# Mutating a minibinder against N-methyltryptophan oxidase

The target is N-methyltryptophan oxidase from Bacillaceae.

Target sequence: MDADVAVIGVGTMGSMVMWQLAKRGASVIGFEQFGIGHDRSAAGGESRLFRTAGYAPLKNTNSLFVPILLESYNLWRELEKETGEDLLTINGGLMIGNPNEDFVGNILTAINEFQLDHKIFEGESAKRRFPQHRLLDGEVMVLDKLAGYIRPELSVVTASRRAEELGAVIHRNTCVEEIEQENERVRIKANGKNYYVSKVVISAGPWTGKFLPNVKKSVITPKKIGMTWYPSKNISLFKPDRFPGFMRISNGINFFGVPTLEGSMVKVALNTLYGDIEDPDHVDKNIRMDELETINSAVKSFLPDLIPEPIRVSVHMDGYTDDNDSMVGEVPGMKNVFVISGFSGGGFKMAPAMGKIGADLIIDGKTNHNIEHLSPARF

Starting binder sequence: SREDDKREIDRILDELEELREELEELEDSDDDDNDDEIQRLRRRIRELESELADLLMRMARENR

In silico complex, binder last:
Amino acid sequence: MDADVAVIGVGTMGSMVMWQLAKRGASVIGFEQFGIGHDRSAAGGESRLFRTAGYAPLKNTNSLFVPILLESYNLWRELEKETGEDLLTINGGLMIGNPNEDFVGNILTAINEFQLDHKIFEGESAKRRFPQHRLLDGEVMVLDKLAGYIRPELSVVTASRRAEELGAVIHRNTCVEEIEQENERVRIKANGKNYYVSKVVISAGPWTGKFLPNVKKSVITPKKIGMTWYPSKNISLFKPDRFPGFMRISNGINFFGVPTLEGSMVKVALNTLYGDIEDPDHVDKNIRMDELETINSAVKSFLPDLIPEPIRVSVHMDGYTDDNDSMVGEVPGMKNVFVISGFSGGGFKMAPAMGKIGADLIIDGKTNHNIEHLSPARF
Amino acid sequence: SREDDKREIDRILDELEELREELEELEDSDDDDNDDEIQRLRRRIRELESELADLLMRMARENR
């Protein structure tokens, strides 16, 4: 046996699974076709929002994620303590919209169910406290006090390095060609060489479908995510201590933003997709100017101190499932093969918790989290 | 107990509010002499946030 466990794809989820398995003393090897922290996956783009109440606010599964995200908070802090890195900043987070609509309504339901630390601003108090945002009539701002942002590239590098310090081995620039069950072991062919392990975790993001049984390959579709950054006439309004990250649905536009981190531009981007990706190995990194009209119009309408012409645009991708919930668990028909993928653009904030869930499933055969809605068998 | 946990959550929320207000005042003062106290408050806030997350998670599991 080359290891107890192999992790295929050492990105957002894979780096956290490796960290958690290595902490528990498992012999772990990882395969990453590129470099650690590469920009071809969901882990790019400088920042990710962290929050506990609004992971899936337009779906009836929203509240099921709150306990997972609460554990993720503690695991983010545990990774920071183990490594000395500064990964998670809790500076608050805003959810902006009409409380009579599902986005804000479902967030308030989760906040009340789980007694989450929050404050609601409306009218003149909202304008005074968060003057960067132009509110429509009837809108409120829900401040989540246990929300903030995460450094995604640094996080993947940090978790991967920590796993290696704990004894894990990472094969960089190594593309996995095949996975095959062989009675009491699993064979992995990578760069022409065979490796033998007891169990496998597939965390290959948009590439995950190639490792699944044929009936499951269409369940995960690579999709194009666009991120945009805007300059300001007064950038100090958008520093982390004055401008919490936000999510907003107004006039049918679903978008989000993060405070300025480098001091010259502010990330404000659509939560909606910029199209499908036919082949994750051949991604068009361009977004046409007409495709930016929606987000530029939202910036012009709702964030008037930003200049509504972006100075940075980046393209990323993730694997999307048919119901936009992830796949977490043993793959049906593939004994000792697990999948942790399909996070549909939104999984980064819970990556440490998913890493722990994955390690618990592999080592203990169970998790104490409710993940039935994430079962690969649901498809 | 569940009732004990609820009381502890309320206590933590009250303390967090006080500490966050104190931190904001020190940060707004723009006084470098406050750096040690700011760091102490940030550490205390992180400790309470972690305790809060644990209690909320435990209560959520017991209710589910």
């Amino acid at each position: 046996m080359d290891a107890d466990v192999a992790v295929i794809g050492v990105g957002t989820m894979g780096s956290m699974v490796m960290w958690q398995l290595a902490k528990r003393g498992a012999s772990v090897i990882g395969f990453e076709q590129f470099g650690i922290g590469h920009d071809r996956s969901a882990a790019g783009g400088e920042s990710r929002l962290f929050r506990t109440a609004g992971y899936a606010p337009l779906k009836n599964t929203n509240s099921l994620f709150v306990p997972i995200l609460l554990e993720s908070y503690n695991l983010w802090r545990e990774l920071e303590k183990e490594t000395g890195e500064d990964l998670l900043t809790i500076n608050g987070g805003l959810m902006i919209g009409n409380p009579n609509e599902d986005f804000v309504g479902n967030i308030l339901t989760a906040i009340n169910e789980f007694q989450l630390d929050h404050k609601i601003f409306e009218g003149e108090s909202a304008k005074r406290r968060f003057p960067q945002h132009r509110l429509l009539d009837g809108e409120v701002m829900v401040l989540d006090k246990l929300a903030g942002y995460i450094r995604p590239e640094l996080s993947v590098v940090t978790a991967s390095r920590r796993a290696e310090e704990l004894g894990a081995v990472i094969h960089r620039n190594t593309c996995v060609e095949e996975i095959e069950q062989e009675n009491e072991r699993v064979r992995i062919k990578a760069n022409g060489k065979n490796y033998y392990v007891s169990k496998v975790v597939i965390s290959a993001g948009p590439w995950t479908g190639k490792f699944l049984p044929n009936v499951k390959k269409s369940v995960i579709t690579p999709k194009k995510i666009g991120m945009t950054w805007y300059p300001s006439k007064n950038i100090s309004l958008f520093k982390p201590d004055r401008f919490p990250g936000f999510m907003r649905i107004s006039n049918g536009i679903n978008f989000f933003g993060v405070p300025t981190l480098e001091g010259s531009m502010v990330k404000v981007a659509l939560n909606t997709l910029y199209g499908d990706i036919e082949d994750p190995d051949h991604v068009d990194k361009n977004i046409r100017m007409d495709e930016l009209e929606t987000i530029n119009s939202a910036v012009k309408s709702f964030l008037p101190d930003l200049i509504p012409e972006p100075i940075r645009v980046s393209v990323h991708m993730d694997g999307y499932t048919d119901d936009n919930d992830s796949m977490v668990g043993e793959v049906p028909g593939m004994k000792n093969v697990f999948v942790i993928s399909g996070f549909s653009g939104g999984g980064f904030k819970m990556a440490p918790a998913m890493g722990k869930i994955g390690a618990d499933l592999i080592i203990d055969g169970k998790t104490n989290h409710n993940i039935e809605h994430l079962s690969p068998a649901r498809f | 107990s569940r009732e004990d946990d609820k009381r502890e959550i309320d206590r933590i929320l009250d303390e967090l509010e006080e500490l966050r207000e104190e931190l904001e005042e020190l940060e707004d003062s723009d006084d470098d002499d406050n750096d040690d106290e700011i760091q102490r408050l940030r550490r205390r806030i992180r400790e309470l946030e972690s305790e809060l997350a644990d209690l909320l998670m435990r209560m959520a599991r017991e209710n589910r």

Every structure and every verdict on binding here comes from computational prediction, not measurement.

## The binder's second helix

Round 1. Is the predicted effect of Arg61Lys on affinity enhancing, neutral or detrimental?

Result: Neutral. Binder Arg61, late in the second helix, only grazes the target's loop residues Asn368 and His369, and lysine grazes just Asn368. The positive charge is preserved and there seems little contact to lose. The starting design remains the parent sequence, the best so far and the basis for the next mutation.

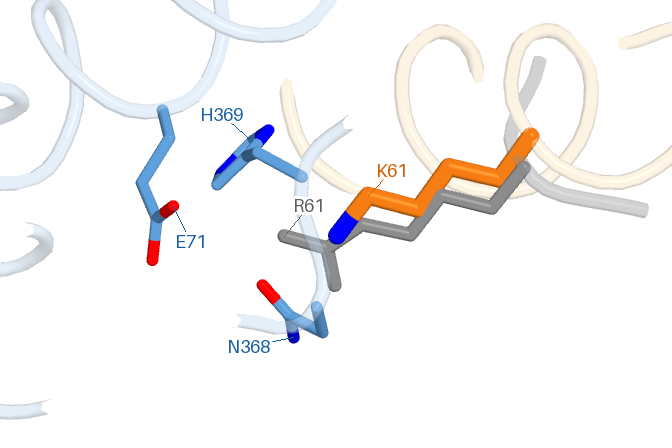
Arg61Lys, with the old side chain in gray, the new one in orange, and target Glu71, Asn368 and His369 in blue. These views use one predicted model apiece and draw its polar contacts as dashes; the text counts only contacts that most of the models share.

Round 2. Is the Arg46Met variant predicted to be a weaker or stronger partner for the target?

Result: Apparently neither. Binder Arg46 forms a salt bridge with target Glu80 but also lies against target Arg77, another positive residue. Methionine keeps the packing against Arg77 while giving up both the attraction and the repulsion, which may roughly cancel. The parent sequence keeps Arg46.

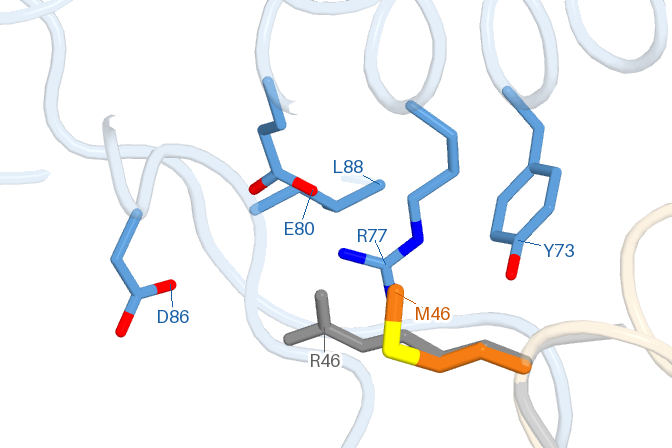
Arg46Met beside target Tyr73, Arg77 and Glu80.

Round 3. Is the Arg46Lys variant expected to bind better than, worse than or the same as the parent sequence?

Result: Better. Lysine still rests against target Arg77, like charges close together, and this model lacks the salt bridge to Glu80. Binder Ala60 also loses its contact with target Pro67. These contacts do not explain the gain. Arg46Lys enters the parent sequence.

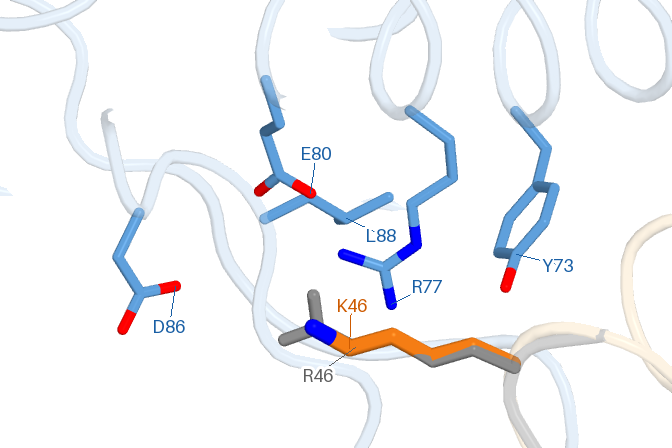
Arg46Lys beside target Tyr73, Arg77 and Glu80.

Round 4. What is the likely effect of Glu49Gln?

Result: Likely a large loss in predicted binding. Binder Glu49 hydrogen-bonds to target Tyr73 and packs against Tyr73 and Leu146. With glutamine, the binder can no longer be placed reliably on the target. The two side chains are nearly the same size, so the negative charge probably matters, perhaps because target Arg77 and Lys145 are nearby. Glu49 stays.

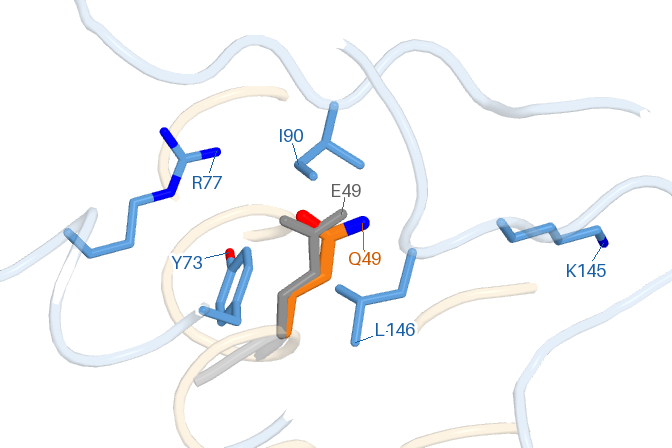
Glu49Gln among target Tyr73, Arg77, Ile90, Lys145 and Leu146.

Round 5. How does Ser50Asp look for binding?

Result: Poor; predicted binding deteriorates sharply. Binder Ser50 hydrogen-bonds to target Asn74, whereas aspartate finds no lasting partner and the binder shifts position. Binder Arg20 loses its hydrogen bond to the backbone of target Lys145, binder Lys46 stops packing against target Arg77, and binder Asp28 leaves the like-charged target Asp241. A site that suits a small hydroxyl may not accommodate a larger, charged group. Ser50 stays.

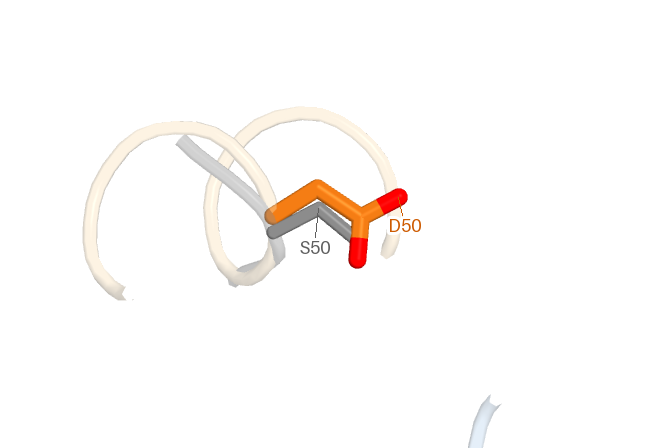
Ser50Asp, with the old binder laid onto the new pose and no target residue close enough to be drawn.

Round 6. True or false: Met57Ile weakens predicted binding to the target.

Result: False, the modelled binding becomes stronger. At binder position 57, methionine and isoleucine both sit against Leu70 and Glu71 on a target helix. The partners are unchanged, so any explanation is tentative: branched, less flexible isoleucine may fit more snugly or give up less freedom on binding. Met57Ile joins Arg46Lys in the parent sequence.

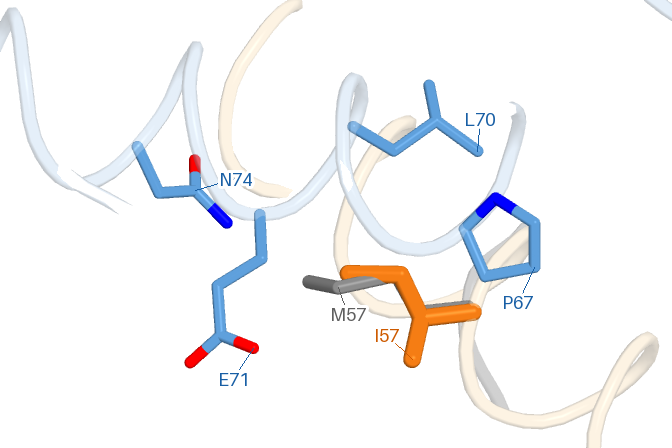
Met57Ile with target Pro67, Leu70, Glu71 and Asn74.

## Polar side chains along the second helix

Round 7. With Ile57 now in the binder, is the predicted effect of Glu49Gln enhancing, neutral or detrimental?

Result: Strongly detrimental. This time glutamine reproduces glutamate's hydrogen bond to target Tyr73 and its packing against Tyr73 and Leu146. Elsewhere, binder Arg20 comes close to the positive charge of target Lys145. That repulsion may contribute, but a large loss despite preserved local contacts again suggests that the missing negative charge matters. The mutation is dropped.

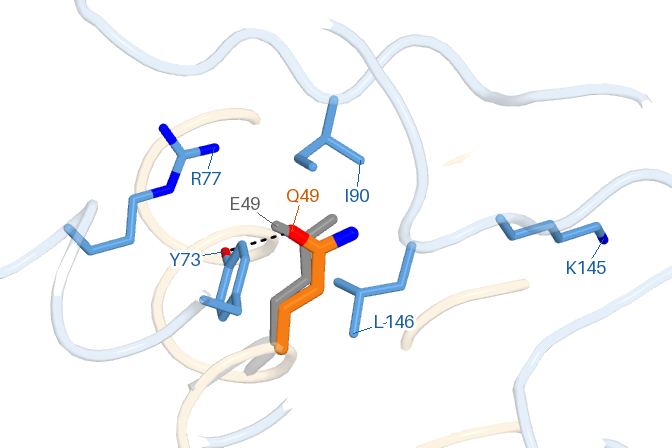
Glu49Gln with target Tyr73, Arg77, Ile90, Lys145 and Leu146.

Round 8. Is the Asp54Asn variant a weaker or stronger partner for the target in the prediction?

Result: Neither, it appears. Aspartate and asparagine at binder position 54 both hydrogen-bond to target Asn74. A neutral amide can pair with either a carboxylate or another amide, so charge seems dispensable here, in contrast to position 49. The parent sequence keeps Asp54.

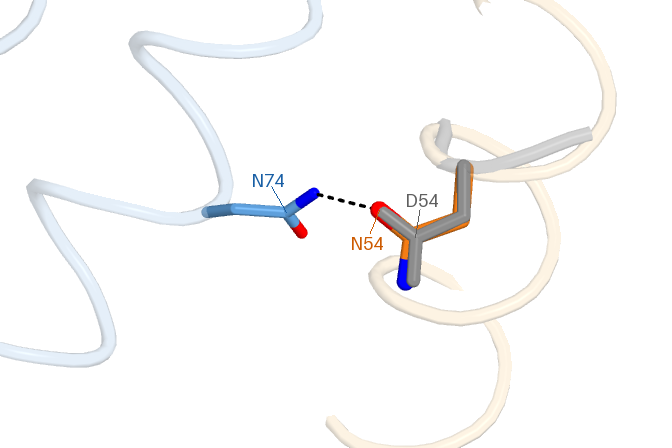
Asp54Asn next to target Asn74.

Round 9. Compared with the parent sequence, which now includes Ile57, is the predicted binding of Ser50Asp better, worse or the same?

Result: Far worse. Binder Ser50 has its hydrogen bond to target Asn74, while the aspartate variant yields no trustworthy bound arrangement whose contacts could be read. The gain at position 57 evidently does not rescue aspartate, and the mutation is dropped.

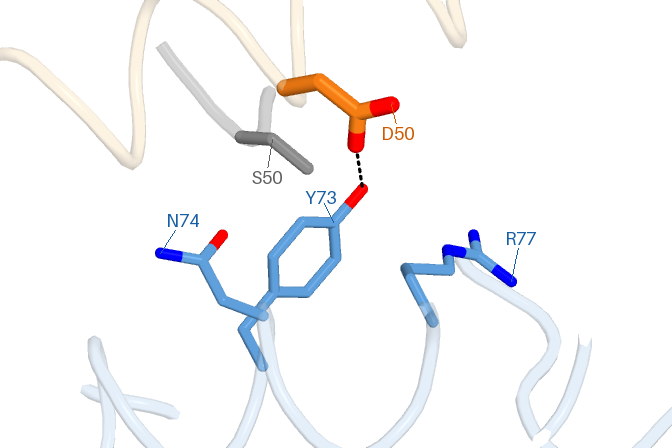
Ser50Asp with target Tyr73, Asn74 and Arg77.

Round 10. What is the likely effect of Ser50Ala?

Result: Likely a loss in computed binding, though a milder one than with aspartate. Alanine lacks the hydroxyl that bonds to target Asn74 and only brushes Tyr73 and Asn74. The binder's terminal Arg64 also loses contact with target Asn370. Together, the position 50 variants suggest that the hydrogen bond is useful and that aspartate adds a further penalty through size or charge. Ser50 stays.

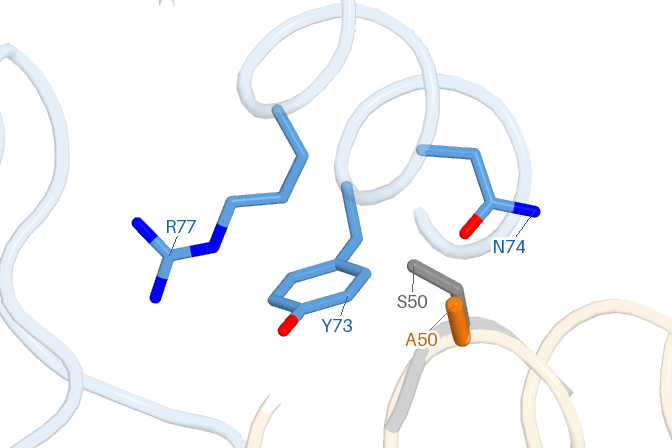
Ser50Ala with target Tyr73, Asn74 and Arg77.

Round 11. How does Arg61Gln look for binding?

Result: Unremarkable, with predicted binding about unchanged. In the model of the current parent sequence, binder Arg61 lies against target Asn368 and hydrogen-bonds to it, while glutamine makes only glancing contact. Since lysine was also tolerated, this contact probably contributes little. Arg61 is retained.

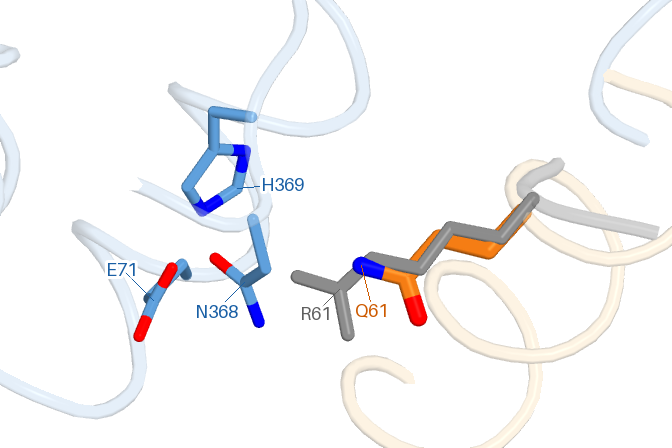
Arg61Gln near target Glu71, Asn368 and His369.

Round 12. True or false: Glu49Ser makes the design a weaker predicted binder.

Result: True, it is predicted to be much weaker. Binder Glu49 reaches target Tyr73 and Leu146, but with serine the prediction settles on no dependable complex. Serine removes both reach and charge. Glutamine keeps the reach and also fares badly, so the lost carboxylate is the simplest shared explanation. Glu49 stays.

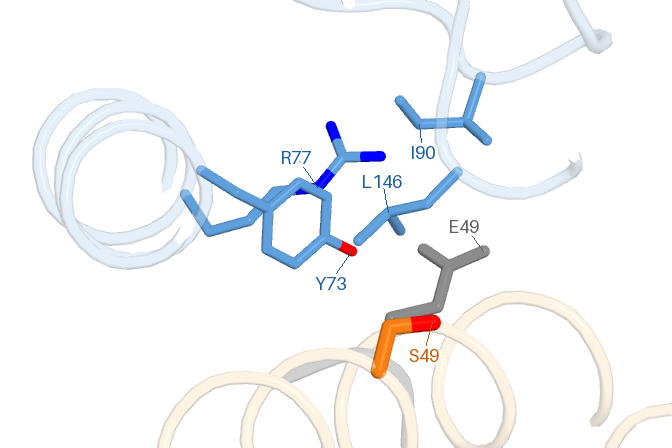
Glu49Ser with target Tyr73, Arg77, Ile90 and Leu146.

## The binder's first helix and the target's loops

Round 13. Is the computed effect of Leu13Lys on affinity enhancing, neutral or detrimental?

Result: Enhancing. Binder Leu13 rests against target Asp117, a hydrophobic side chain beside an acidic one. Lysine keeps that packing and adds a hydrogen bond to the backbone of target Gln115. Binder Leu56 also gains contact with Gln115, while binder Arg64 loses contact with target Asn370. Lysine plausibly suits this loop because its carbon chain can pack while its positive tip donates a hydrogen bond near a negative residue. Leu13Lys is carried forward.

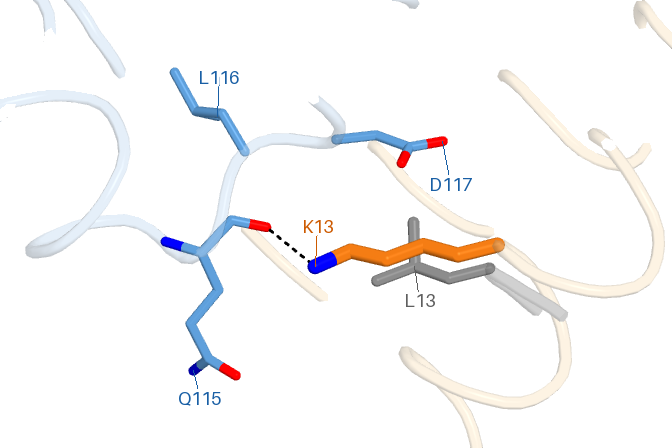
Leu13Lys beside target Gln115, Leu116 and Asp117.

Round 14. Is the Glu27Ile variant expected to be a weaker or stronger partner for the target?

Result: Apparently neither. Binder Glu27 has no persistent contact with the target, and isoleucine only skims target Asp241. A charged loop residue probably offers a hydrophobic side chain little to bury itself against. The mutation is not kept.

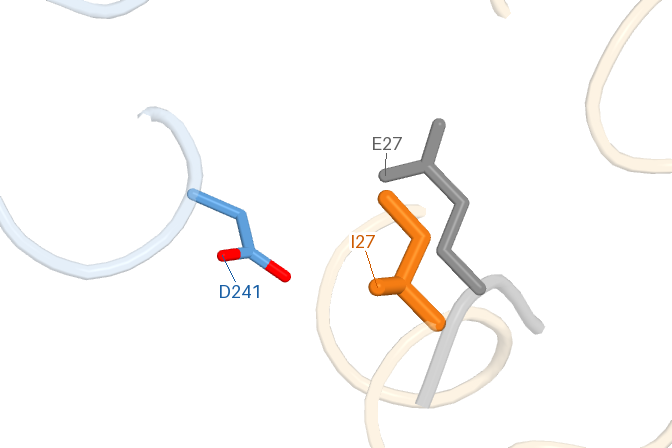
Glu27Ile near target Asp241.

## The interface as a whole

The best design carries Leu13Lys/Arg46Lys/Met57Ile. It is predicted to bind far better than the starting design, and its interface is modelled with confidence.

Final binder sequence: SREDDKREIDRIKDELEELREELEELEDSDDDDNDDEIQRLRRRIKELESELADLLIRMARENR

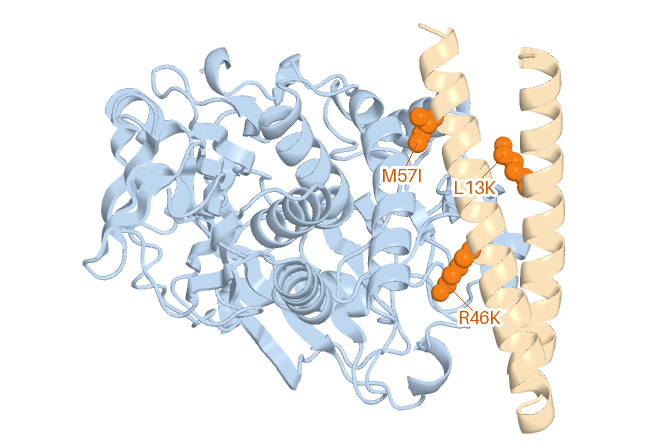
The final complex, with the target in pale blue, the binder in pale orange and the side chains of Leu13Lys/Arg46Lys/Met57Ile as orange spheres.

The predictions favor a binder that keeps glutamate at position 49 and serine at 50, the most sensitive of the positions tested. In the final model, Glu49 hydrogen-bonds to target Tyr73, packs against Tyr73, Ile90 and Leu146, and forms a salt bridge with Arg77, consistent with a need for negative charge. Binder Ser50 offers a small hydroxyl to target Asn74, which also accepts either aspartate or asparagine at binder position 54.

Further along the second helix, binder Ala53, Leu56 and Ile57 cover target Leu70, and binder Ala60 meets target Phe114. Of these hydrophobic positions only 57 was varied, with isoleucine favored over methionine. At binder position 46, lysine is favored over arginine and methionine for reasons that remain unclear, although the final model does show it in a salt bridge with target Glu80.

On the first helix, the predictions favor lysine over leucine at position 13, facing target Gln115 and Asp117. Binder Arg20 pairs with Asp117 and bonds to the backbone of target Lys145, and the binder's terminal Arg64 pairs with target Glu113, though neither arginine was tested. The mutations tried at binder positions 27 and 61 make little difference. What the predictions disfavor is removing the carboxylate at position 49 or replacing the serine at 50, above all with aspartate.